Q: The target is a TonB-dependent receptor from Alphaproteobacteria, or possibly one domain of it: MADRFSAHADSPEAPATAPYPIVPSDTVELPQVPKGIYVGTGGDLTLRGMRGSADVTYRNLPDASYIAVRAQYVRATGTTATNLIAEA

The starting binder is a nanobody: QVQLQESGGGLEQPGGSLRLSCATSGVIIRDTFIGWYRQAPGKQRELVATFTLSGVAVYADFVEGRFTISRDNAKNTVYLQMNGLRPEDTAVYYCHALKVYWETGSYSSYWGQGTQVTVSS

How does it sit?

A: Numbered sequentially, not by an antibody scheme, its Phe33 in CDR1 rests against target Tyr38, Tyr66 and Glu87. CDR2 meets target Pro19, Ile85 and Glu87, while CDR3 covers target Lys35 and Ala64 through Tyr66. Framework Tyr37 hydrogen-bonds to the target's Tyr38 and Gly40 backbone. However plausible, all structures and outcomes here are computed, not measured.

Q: Is the mutant with serine 54 to asparagine and tyrosine 107 to phenylalanine better, worse or the same?

A: Worse, by prediction. Binder Ser54 grazes target Pro19 and Glu87, and binder Tyr107 lies against target Ser65 and Tyr66. The mutant cannot be placed reliably, and neither mutation can be singled out.

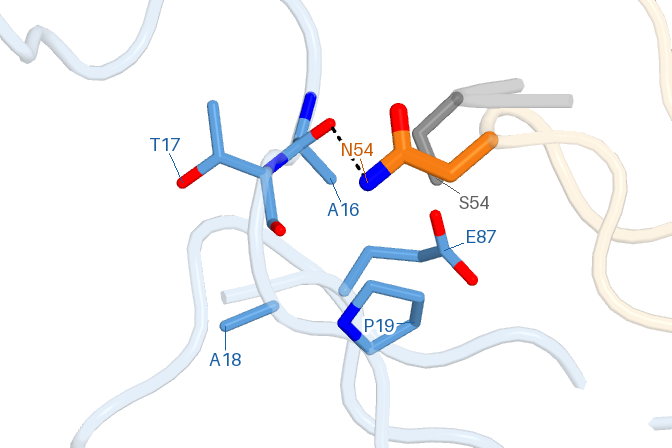
Serine 54 to asparagine, with the old side chain gray, the new one orange, and target residues including Pro19 and Glu87 blue. The close-ups each come from a single predicted structure, whose polar contacts are dashed; the text follows the consensus of the predictions, so the two can differ.

Q: What do serine 54 to valine and leucine 98 to valine do?

A: They greatly weaken predicted binding, leaving the pose uncertain. Binder Leu98 contacts target Ser65 and Tyr66, which a shorter valine may not reach, though either mutation could be responsible.

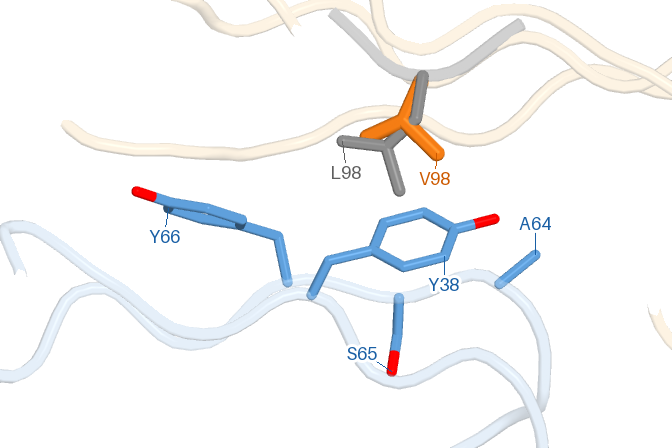
Leucine 98 to valine, overlaid on the earlier pose near target Ser65 and Tyr66.

Q: Do threonine 52 to serine and glycine 105 to asparagine impair binding?

A: Yes, predicted binding is impaired. Binder Thr52, against target Pro19, loses a methyl group, and binder Gly105, skimming target Ala68, gains a side chain. No dependable pose shows which matters.

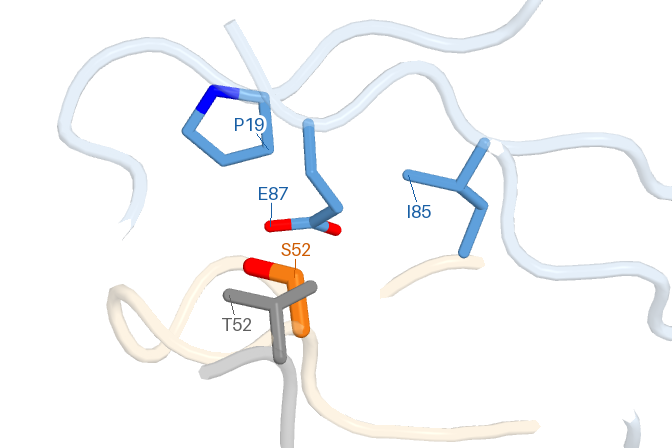
Threonine 52 to serine, near target Pro19, Ile85 and Glu87.

Q: Does valine 58 to leucine hurt or help?

A: It hurts, in the prediction. Binder Val58 rests on target Ile85. Leucine is also hydrophobic, so shape may be the trouble, but its placement is uncertain.

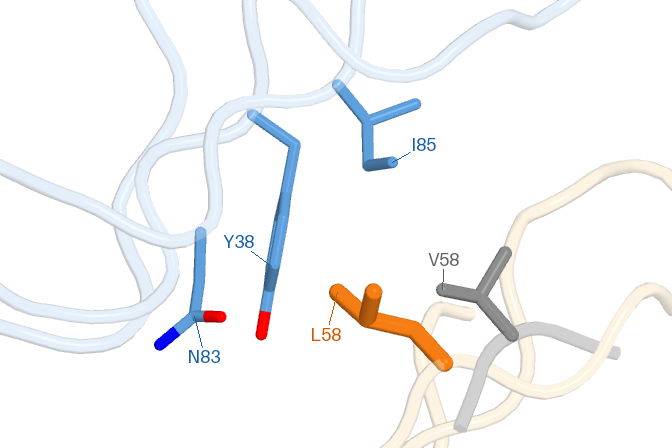
Valine 58 to leucine, near target Tyr38, Asn83 and Ile85.

Q: Does serine 54 to lysine damage binding?

A: It does; predicted binding suffers badly, with no trustworthy pose. Although acidic target Glu87 is nearby, a long side chain may not fit where the binder's serine just brushes the surface.

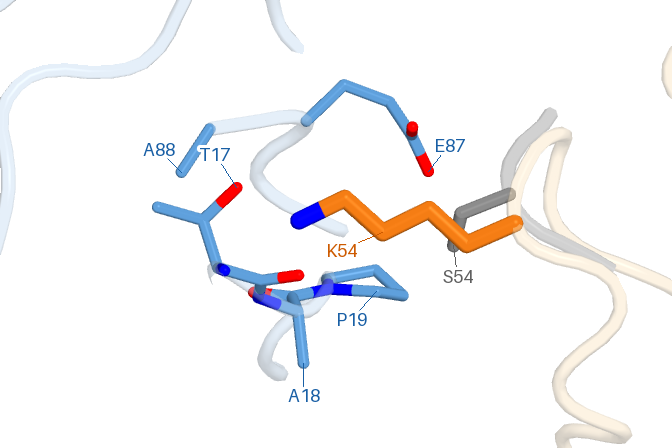
Serine 54 to lysine, overlaid on the earlier pose near target Pro19 and Glu87.

Q: True or false: valine 58 to phenylalanine would favor binding.

A: True, by a large predicted margin, and this mutant becomes the parent for further mutations. Valine meets only target Ile85, whereas phenylalanine also reaches target Pro19, Tyr20 and Pro21. Aromatic faces sit well against proline and tyrosine rings, which may explain why phenylalanine helps where leucine does not.

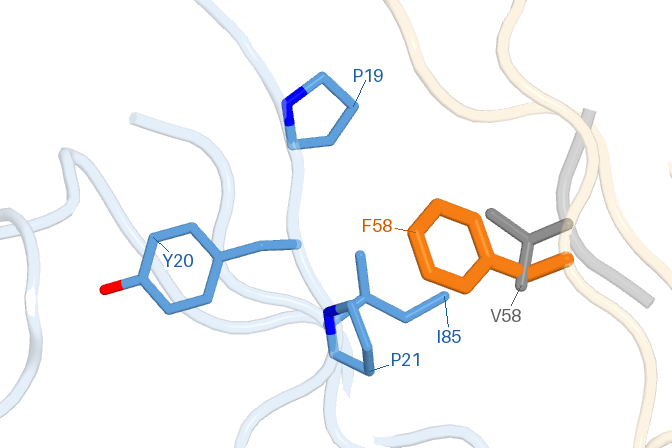
Valine 58 to phenylalanine, with target Pro19, Tyr20, Pro21 and Ile85.

Q: Is tryptophan 102 to glutamate better, worse or the same as that parent?

A: Better, as modelled, and it is carried forward. The binder's tryptophan lies on target Lys35 and Tyr66, while glutamate only skims target Pro12 through Pro15. These contacts do not explain the gain, though glutamate may suit the vicinity of a positive lysine.

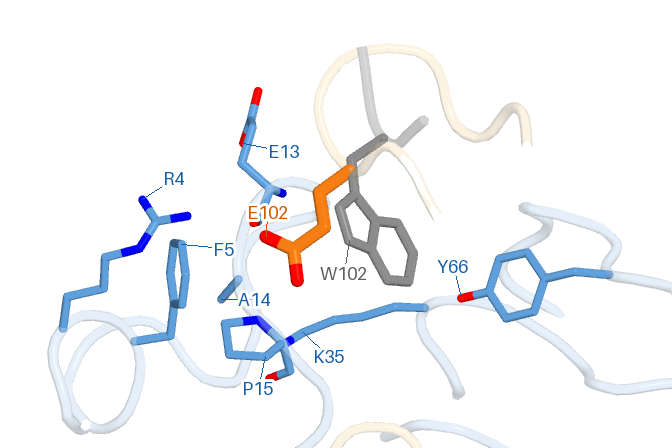
Tryptophan 102 to glutamate, with target Glu13, Pro15, Lys35 and Tyr66.

Q: What do threonine 52 to serine and tyrosine 107 to aspartate do?

A: They sharply weaken predicted binding, and no reliable pose emerges. Aspartate puts a charge where the binder's ring covers target Ser65 and Tyr66. That is plausibly costly, but trimming the threonine beside target Pro19 may contribute.

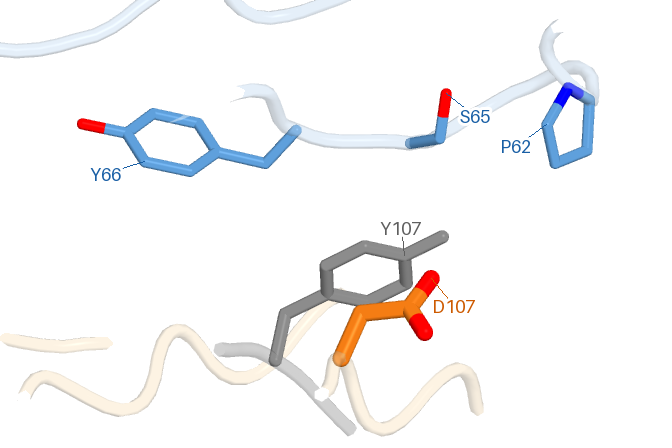
Tyrosine 107 to aspartate, overlaid on the earlier pose near target Pro62, Ser65 and Tyr66.

Q: Do arginine 30 to lysine and glycine 105 to leucine impair binding?

A: Yes, computed binding is impaired. Binder position 30 has no lasting contact either way. Leucine settles against target Ala68, which glycine only grazes, so closer contact is no guarantee of improvement. The loop may need glycine's flexibility.

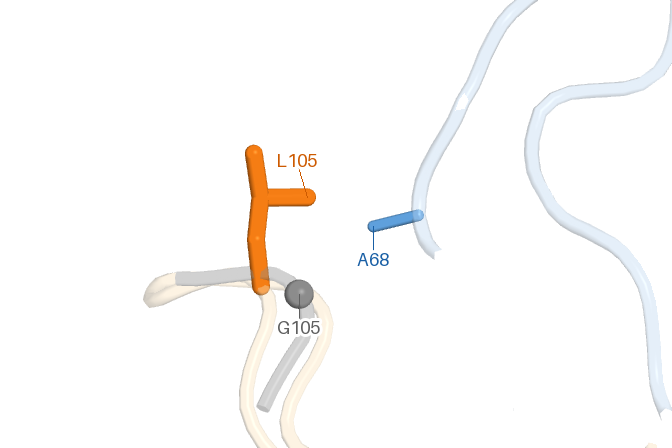
Glycine 105 to leucine, beside target Ala68.

Q: Say whether arginine 30 to serine with threonine 52 to aspartate hurts or helps.

A: It helps predicted binding, and both mutations join the parent. Binder position 30 still makes no steady contact. Binder Asp52 keeps target Pro19 and adds target Glu87, despite their like charges. Elsewhere, binder Glu102 gains a salt bridge to target Lys35, which may outweigh that repulsion. Neither mutation can be credited alone.

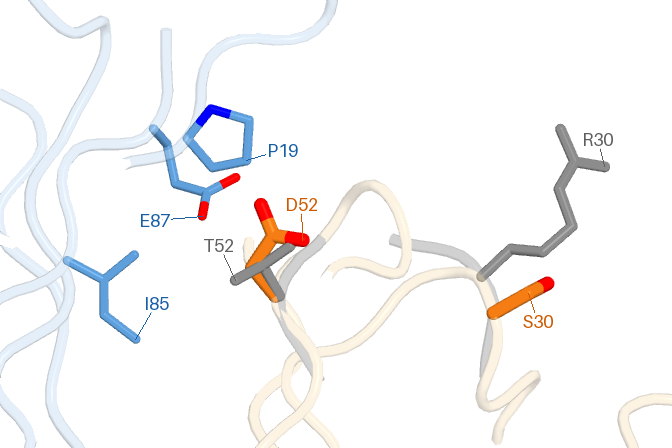
Threonine 52 to aspartate and arginine 30 to serine, with the two binders superimposed and target Pro19, Ile85 and Glu87 drawn.

Q: Assess whether tyrosine 59 to phenylalanine damages binding.

A: It does; predicted binding suffers greatly. Binder Tyr59 has no steady target contact, while phenylalanine brushes target Val23, and the salt bridge to target Lys35 disappears. The hydroxyl may support the binder's own conformation.

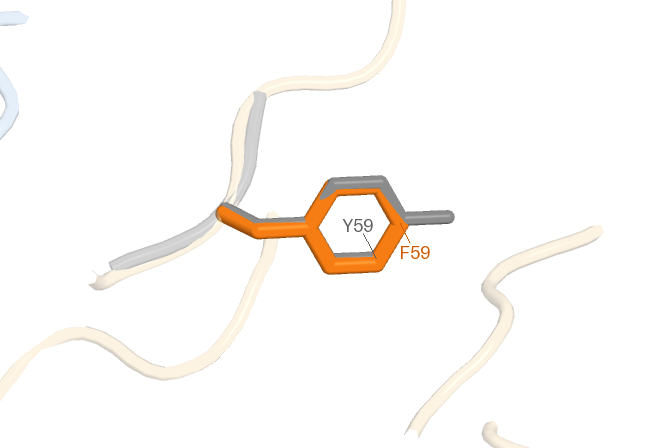
Tyrosine 59 to phenylalanine, with the two binders superimposed and no target residue close enough to draw.

Q: True or false: phenylalanine 51 to valine with leucine 98 to serine would favor binding.

A: False; it is expected to disfavor binding strongly, and the pose is unresolved. Binder Phe51 has no steady target contact and may support the fold, while binder Leu98 meets target Ser65. Losing hydrophobic bulk at either could matter.

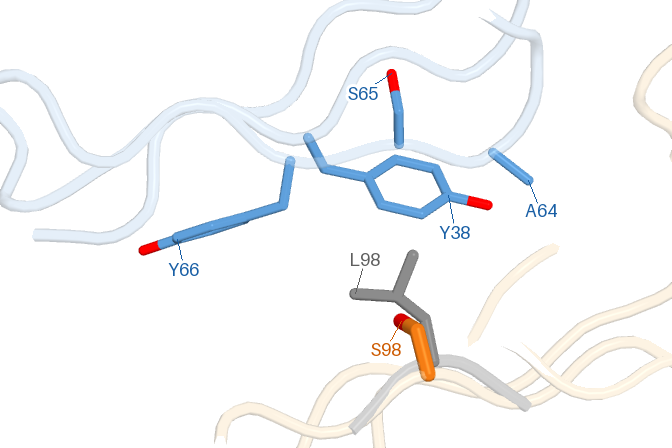
Leucine 98 to serine, overlaid on the earlier pose near target Ser65 and Tyr66.

Q: Is leucine 53 to isoleucine with alanine 57 to lysine better, worse or the same?

A: About the same, by prediction, so the parent stays. Either isomer at binder position 53 rests on target Glu87, and neither residue at binder position 57 holds a contact. Binder Thr50 loses touch with target Tyr38 at no evident cost.

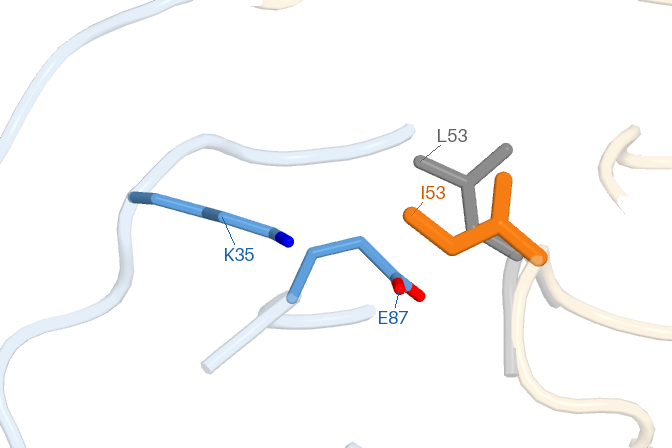
Leucine 53 to isoleucine, near target Lys35 and Glu87.

Q: What do phenylalanine 33 to tyrosine and serine 54 to phenylalanine do?

A: They weaken modelled binding severely. Binder Tyr33 keeps target Tyr38 and gains a hydrogen bond to target Glu87, but loses target Tyr66. Binder Phe54 presses on target Pro19 and Glu87, which serine only brushes. The lost aromatic contact or the added bulk could be responsible.

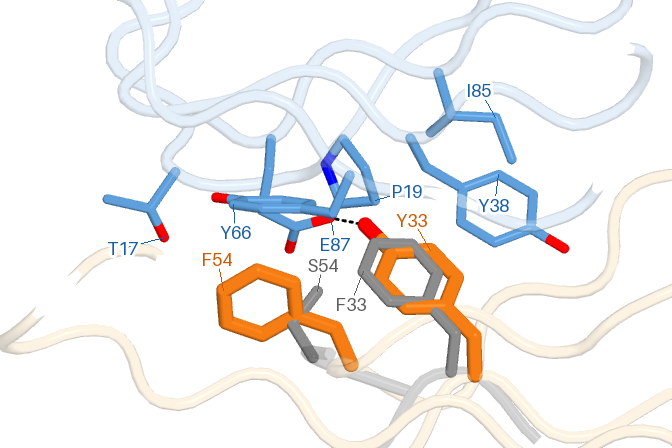
Phenylalanine 33 to tyrosine and serine 54 to phenylalanine, with target Pro19, Tyr38, Tyr66 and Glu87.

Q: Does leucine 53 to isoleucine alone impair binding?

A: No; predicted binding is left about intact, and the parent keeps leucine. Both side chains lie against target Glu87, suggesting that branching matters little here.

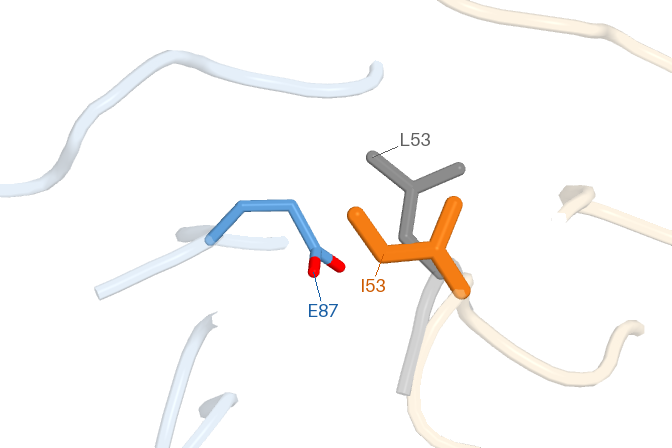
Leucine 53 to isoleucine, beside target Glu87.

Q: Does glycine 105 to glutamate hurt or help?

A: It hurts predicted binding greatly, leaving no credible pose. The binder's glycine skims target Tyr66 and Ala68. Mutants carrying asparagine or leucine here also fare worse, so the cause may be losing glycine rather than adding charge.

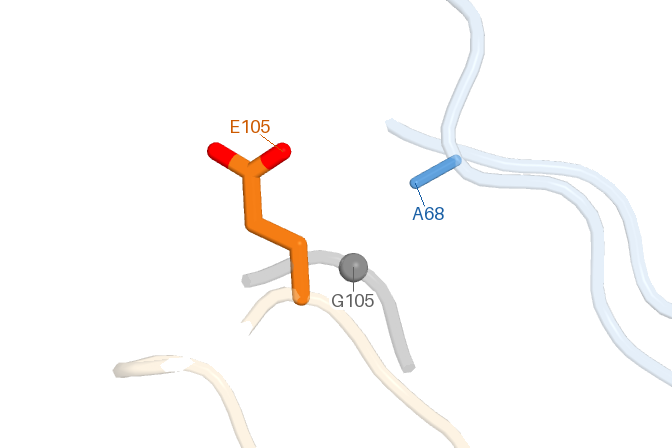
Glycine 105 to glutamate, overlaid on the earlier pose beside target Ala68.

Q: Does phenylalanine 33 to alanine damage binding?

A: It does; computed binding suffers heavily, and the mutant's placement is unclear. A methyl group presumably cannot replace the ring that spans target Tyr38, Tyr66 and Glu87.

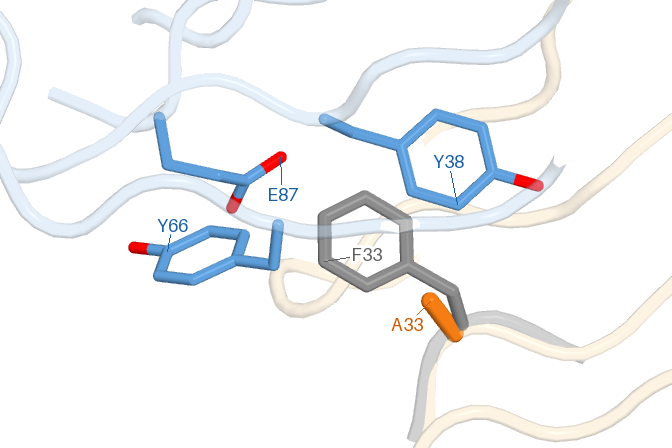
Phenylalanine 33 to alanine, overlaid on the earlier pose near target Tyr38, Tyr66 and Glu87.

Q: Which design is best overall?

A: The one combining arginine 30 to serine, threonine 52 to aspartate, valine 58 to phenylalanine and tryptophan 102 to glutamate. It has a confidently modelled interface and is predicted to bind far better than the start: QVQLQESGGGLEQPGGSLRLSCATSGVIISDTFIGWYRQAPGKQRELVATFDLSGVAFYADFVEGRFTISRDNAKNTVYLQMNGLRPEDTAVYYCHALKVYEETGSYSSYWGQGTQVTVSS

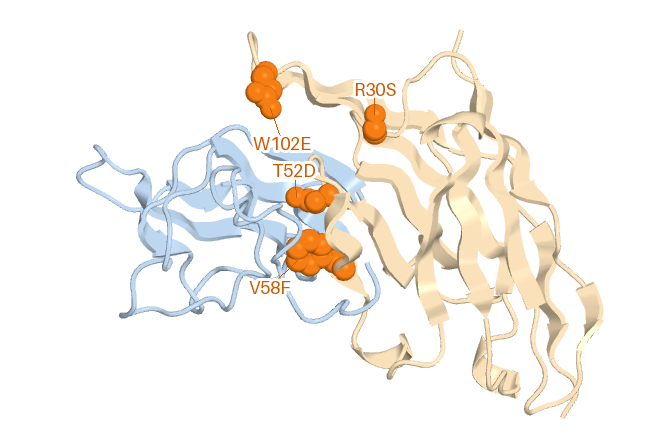
The final complex, with the target pale blue, the binder pale orange and side chains that differ from the start as orange spheres.

Q: What does this target want from a binder?

A: The predictions favor phenylalanine at binder position 33, across target Tyr38, Tyr66 and Glu87, and at binder position 58, against target Pro19 through Pro21 and Ile85. They also favor binder Glu102, which pairs with target Lys35 once binder Ser30 and Asp52 are present. Binder Tyr37 supplies hydrogen bonds, though no mutant tests it, and binder position 53 accepts leucine or isoleucine.

In the binder, they favor keeping Tyr59 and Gly105, and probably Leu98 and Tyr107, which change only in double mutants. They disfavor leucine at 58, removing the ring at 33, and enlarging Ser54, even when the larger side chain touches more of the target.